Scientist: A tryptophan sits among phenylalanines and tyrosines on the helices of our target, the restriction system protein Mrr-like N-terminal domain-containing protein from Candidatus Muproteobacteria.

The target sequence is MNERRFVKQYAKSLSGGPKKFVAILAYLAKGDTSKEVSLNEIEQLWNRTSSKALLGMKFNRFFPTTAKEHGWVNSRKRGLYSLDRSWKDIFSND

The starting nanobody is QVQLQESGGGLVQAGGSLRLSCAASGRTSSIKAMGWFRQAPGKEREFVATVSWSGGSTVYADFVKGRFTLSRDNAKNMVYLQMNSLKPEDTAVYYCGASLLVLRGDPLFFIDYWGQGTQVTVSS

Predicted structure:
Amino acid sequence: MNERRFVKQYAKSLSGGPKKFVAILAYLAKGDTSKEVSLNEIEQLWNRTSSKALLGMKFNRFFPTTAKEHGWVNSRKRGLYSLDRSWKDIFSND
Amino acid sequence: QVQLQESGGGLVQAGGSLRLSCAASGRTSSIKAMGWFRQAPGKEREFVATVSWSGGSTVYADFVKGRFTLSRDNAKNMVYLQMNSLKPEDTAVYYCGASLLVLRGDPLFFIDYWGQGTQVTVSS
């Protein structure tokens, strides 16, 4: 599945940037909680898919921080993120 | 906490049919989708067909081309794969998968539970 189709199907409908950040990380990590992904790679994918028809918002540097505070992602090294095993909670209704 | 058990695999001649079954047990109330996947020797596991409980939509891989039909029995937490017009290239281990999320596009990394698989072999 390409990144635009994934964003349209899974990320577009998420409420807020922090959940969308987690979805982009999940796509790049292919759901593997042991895989670390650079913030740069996440932001690059975000920027390619930020249009109104897709993510519909610009990347905000607080999104990773908020995602980490919710426990959906982990960061052991600056600029690297991995999925927490709870990451699919972003799809729970608010 | 969910167990999946496949059955119905076997050896069949090209052009033949098989019906696969998958039973879910354990904490099945949390399951939002189930489906079928397959893996041939030396290849990556690939999506065959999925159905989501909410919304009821069924999605098929392009290679299915109407030959396979996924059906479900929500009361029994069962899904079935009716495979018709089988070809030698359909030879693979077929896996049942279950997700705690409604599935849409590429379901593979959203699968939370896997069965052990059932071998399907199609001879020419």

Numbering each chain sequentially, where do they meet?

Colleague: Every structure here is a model, and every verdict on binding is computed from it rather than measured. The binder uses its CDR3 loop. Its Phe109 and Phe110 rest against that tryptophan, target Trp87, while its Asp112 forms a salt bridge with target Lys88. Each candidate is compared with the parent, the best design so far.

Scientist: What does L101F do?

Colleague: Predicted affinity falls. Binder Leu101 lies against target Lys88 and Phe91, and a rigid ring may fit poorly there. The candidate has no reliable pose to confirm that.

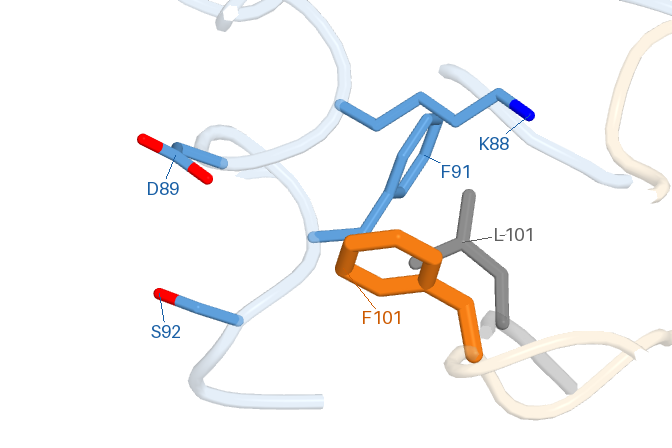
L101F beside target Lys88 and Phe91, with the old side chain gray, the new one orange and target residues blue. Only one of the repeated predictions is pictured each time, with dashes for its possible hydrogen bonds; only those that persist from model to model count as bonds in the text.

Scientist: And F109Y/F110R?

Colleague: It lowers predicted affinity. Binder Phe109 nestles among target Phe6, Ala26, Tyr27, Lys30, Gly31 and Trp87, while Phe110 meets target Phe6, Tyr10, Trp87 and Phe91. Burying a hydroxyl or a charge there could be costly, but the new contacts are uncertain and neither replacement is isolated.

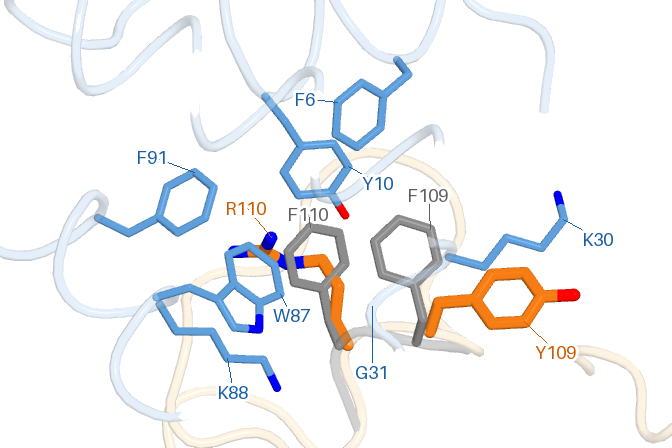
F109Y/F110R overlaid on the parent's pose, near target Phe6, Tyr10 and Trp87.

Scientist: How about D106E/F109L?

Colleague: Again predicted affinity falls. Binder Asp106 touches target Met1, and glutamate lengthens it, while leucine at 109 offers less surface than the ring. With no dependable pose, either could be responsible.

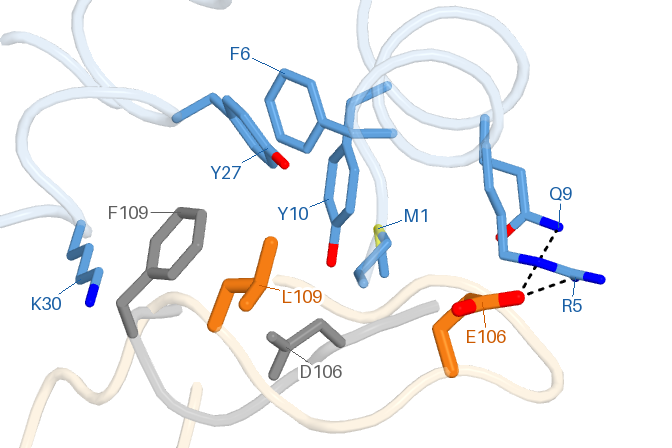
D106E/F109L with target Met1, Phe6, Tyr27 and Lys30.

Scientist: What comes of L101H/I111T?

Colleague: A fall in predicted affinity. Binder Ile111 only grazes target Lys88, whereas Leu101 rests on it and on Phe91. Both replacements add polarity, which may not suit this patch, but their placement is unresolved.

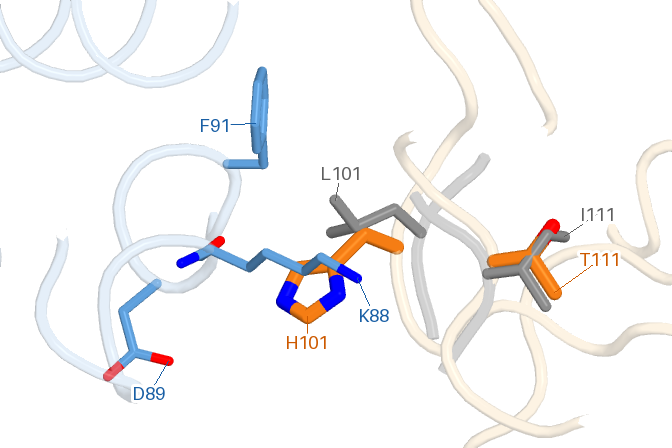
L101H/I111T overlaid on the parent's pose, beside target Lys88, Asp89 and Phe91.

Scientist: And R104Y/I111R?

Colleague: Predicted affinity falls, and no convincing complex emerges. Binder Arg104 lies along target Gln9 and hydrogen-bonds to its backbone. Tyrosine might lose that bond, and arginine at 111 might repel target Lys88.

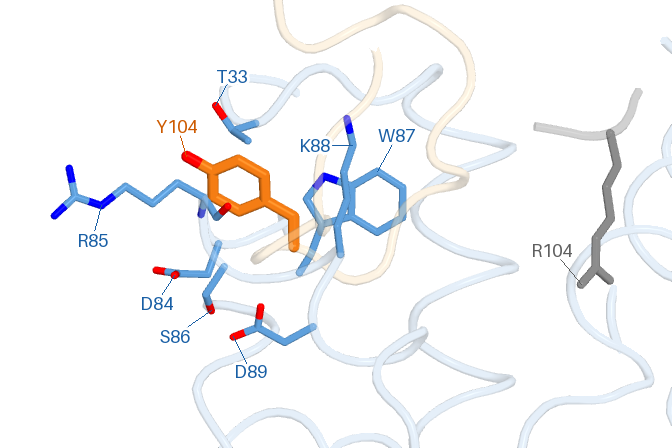
R104Y overlaid on the parent's pose, with target Thr33 and Asp84 through Asp89.

Scientist: What about R104Y alone?

Colleague: Predicted affinity falls here too, so the tyrosine is enough to hurt. Without a trustworthy pose, its contacts can't tell us why.

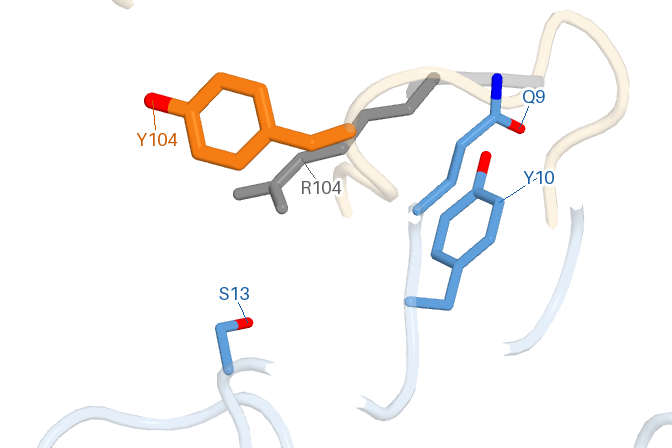
R104Y overlaid on the parent's pose, near target Gln9, Tyr10 and Ser13.

Scientist: How does L101S fare?

Colleague: Its predicted affinity falls. The pose is uncertain, but small, polar serine probably cannot cover target Phe91 and the hydrocarbon stretch of Lys88 as leucine does.

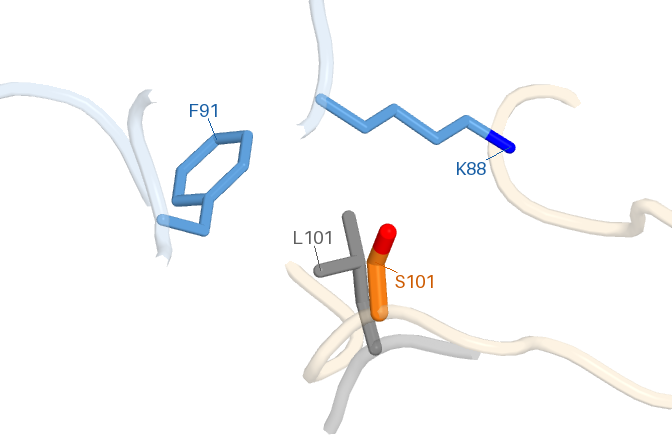
L101S overlaid on the parent's pose, beside target Lys88 and Phe91.

Scientist: What does R104F/F110L do?

Colleague: Predicted affinity rises, and this becomes the parent. Binder Phe104 gives up arginine's hydrogen bond to target Gln9 but lies against both Gln9 and Tyr10, keeping its backbone bond to Tyr10. Binder Leu110 retains target Tyr10 and a backbone bond to Lys88, yet loses Phe6, Trp87 and Phe91. Binder Leu101 also loses target Lys88. The new ring contact may outweigh those losses, though neither replacement can be credited alone.

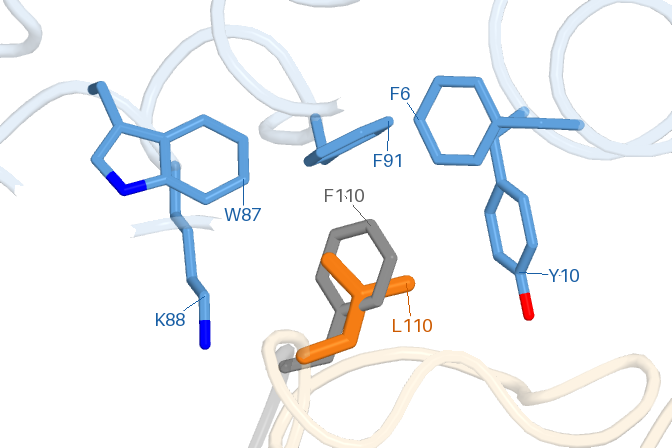
F110L among target Phe6, Tyr10, Trp87, Lys88 and Phe91.

Scientist: And D106G?

Colleague: It raises predicted affinity and is carried forward. In the parent, binder Asp106 hydrogen-bonds to the backbone of target Met1. Glycine instead bonds through its own backbone to target Tyr10, and binder Pro107 settles onto target Phe6, although Leu110 loses its bond to target Lys88. Glycine's flexibility plausibly lets the loop turn closer to the helix.

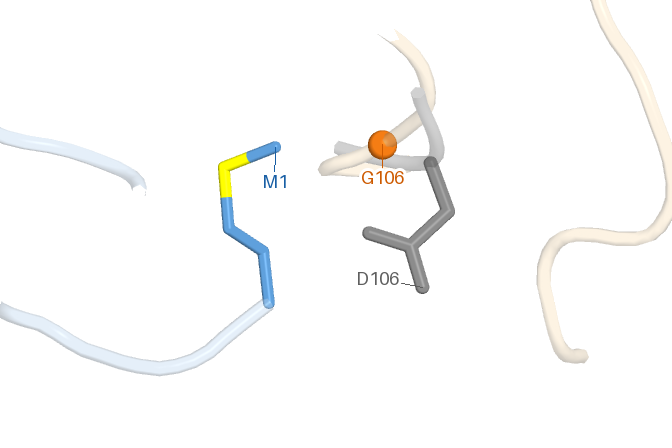
D106G beside target Met1.

Scientist: What happens with L101I?

Colleague: Predicted affinity rises, so isoleucine stays. It touches target Phe91 just as leucine does, and the backbone bond from binder Leu110 to target Lys88 returns. Branching nearer the backbone may steady the loop while preserving a nonpolar contact.

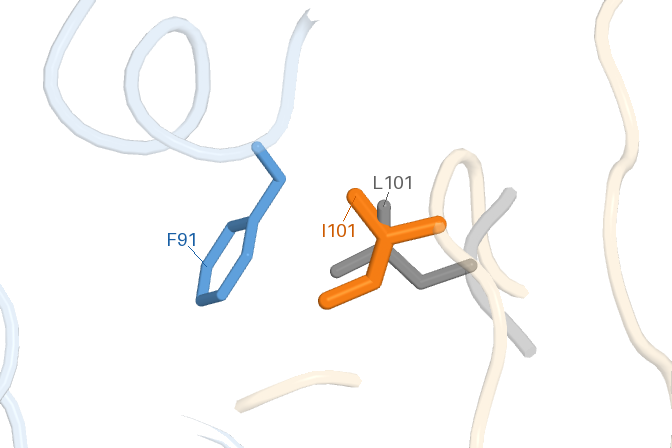
L101I beside target Phe91.

Scientist: How about L110N/I111M?

Colleague: Predicted affinity falls sharply, leaving no credible pose. Asparagine puts a polar amide where binder Leu110 meets target Tyr10. That seems likelier to matter than changing Ile111, which only brushes the target, but the two aren't separated.

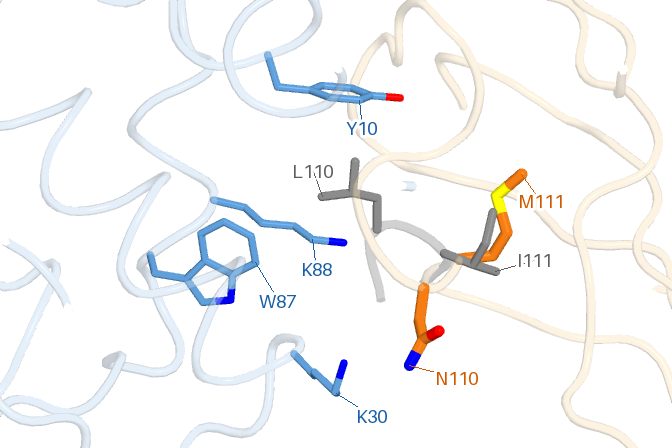
L110N/I111M overlaid on the parent's pose, near target Tyr10, Trp87 and Lys88.

Scientist: And L100K/F109W?

Colleague: Predicted affinity rises, and both replacements join the parent. Binder Trp109 meets the same target residues as phenylalanine, including Phe6, Tyr27 and Trp87, and its larger ring may fill that pocket more fully. Binder Ile101 also gains contact with target Lys88. Position 100 has no lasting target contact before or after, though an indirect contribution from lysine remains possible.

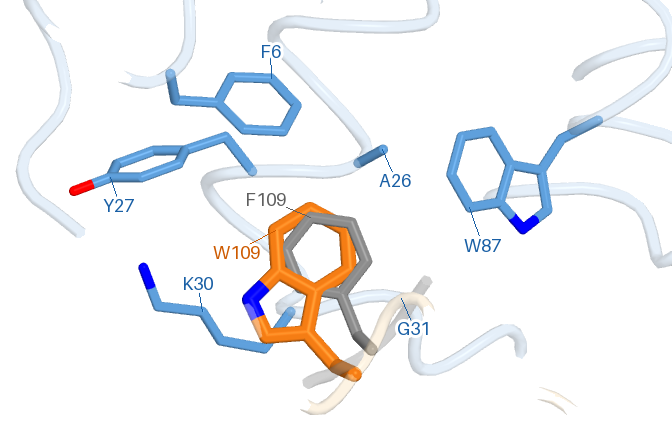
F109W among target Phe6, Ala26, Tyr27, Lys30, Gly31 and Trp87.

Scientist: What does G105T give?

Colleague: A fall in predicted affinity. Binder Gly105 only skims target Tyr10, and threonine adds a hydrogen bond to target Gln9, so the contacts don't explain it. Perhaps the turn needs glycine's freedom more than another bond.

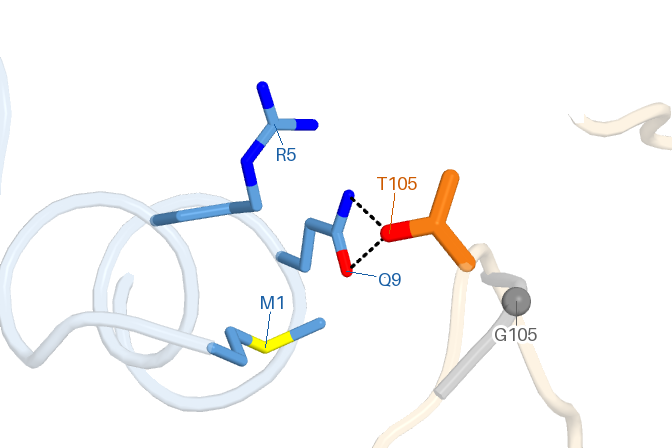
G105T near target Met1, Arg5 and Gln9.

Scientist: And S99L?

Colleague: Predicted affinity falls steeply. Binder Ser99 just reaches target Lys88, and leucine finds no steady partner. Binder Leu103 gains target Tyr10, but Ile101 and Phe104 stop packing against it, and Phe104 also leaves target Gln9. The added bulk seems to rearrange the loop.

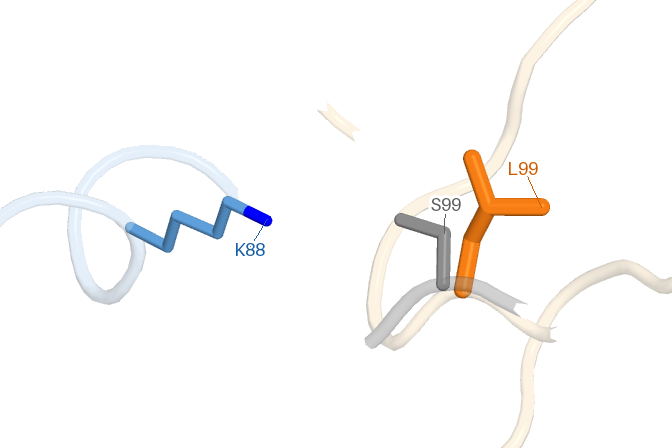
S99L near target Lys88.

Scientist: How does F104H/L110F compare?

Colleague: Predicted affinity falls. Binder His104 keeps phenylalanine's contacts. Leu110 touches target Tyr10 and Trp87 in this parent, and Phe110 adds target Phe6 and Phe91, but binder Ile101 loses target Tyr10. The bigger ring may crowd the loop, or the more polar histidine may pack less well.

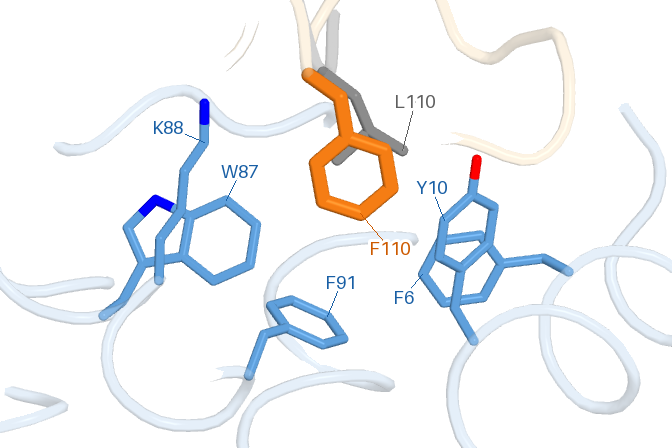
L110F among target Phe6, Tyr10, Trp87, Lys88 and Phe91.

Scientist: What about G106F?

Colleague: It brings a large fall in predicted affinity. The backbone bond to target Tyr10 disappears, binder Pro107 lifts off target Phe6, and the new ring hardly reaches target Met1 and Arg5. This undoes the contacts gained with glycine, supporting the idea of a tight turn.

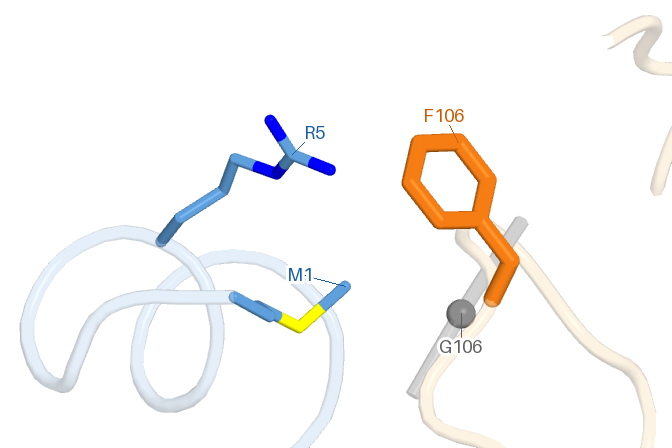
G106F near target Met1 and Arg5.

Scientist: And F104L/W109I?

Colleague: Predicted affinity falls a long way, and the binder can't be placed reliably. It loses one ring against target Gln9 and Tyr10 and another in the pocket by target Trp87. Smaller aliphatic side chains probably leave gaps, though each one's share is unknown.

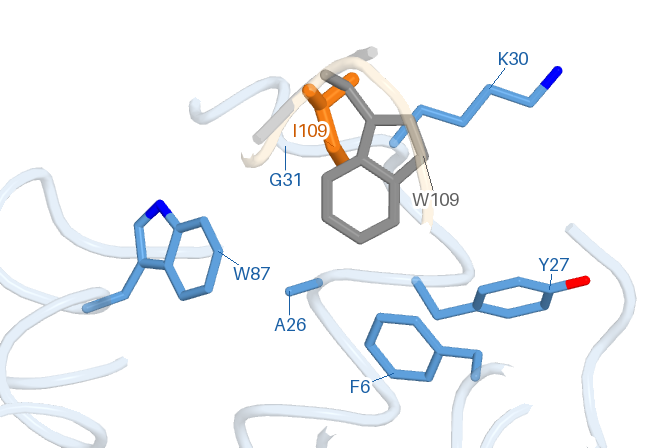
W109I among target Phe6, Tyr27, Lys30 and Trp87.

Scientist: Which design comes out best overall?

Colleague: The one carrying L100K/L101I/R104F/D106G/F109W/F110L. Its modelled interface is confident, and its predicted affinity is far above the starting nanobody's.

Its sequence is QVQLQESGGGLVQAGGSLRLSCAASGRTSSIKAMGWFRQAPGKEREFVATVSWSGGSTVYADFVKGRFTLSRDNAKNMVYLQMNSLKPEDTAVYYCGASKIVLFGGPLWLIDYWGQGTQVTVSS

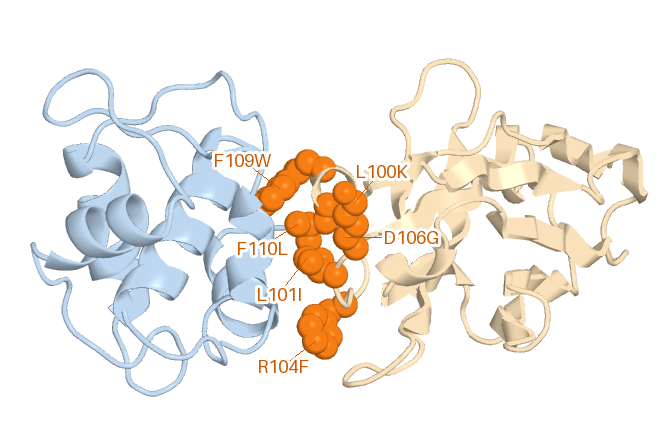
The final complex, with the target pale blue, the binder pale orange and side chains that differ from the start as orange spheres.

Scientist: So what does this target want from a binder?

Colleague: The predictions favor a loop fitted closely to its aromatic face. On the binder, that means a large ring at 109 for the pocket by target Trp87, phenylalanine at 104 paired with leucine at 110 around target Tyr10, and a branched aliphatic residue at 101 against target Phe91. The choices at 104, 109 and 110 rest on paired replacements, so they are less certain individually. Glycines at 105 and 106 appear to let Pro107 reach target Phe6. Binder Asp112 keeps its salt bridge to target Lys88, though no candidate tests it.

The predictions disfavor bulk at 99, 105 and 106, serine or phenylalanine at 101, and tyrosine at 104. They also count against pairs that shrink 109 or put a polar side chain at 110. An extra contact can be a poor trade if it disturbs the rest of the loop.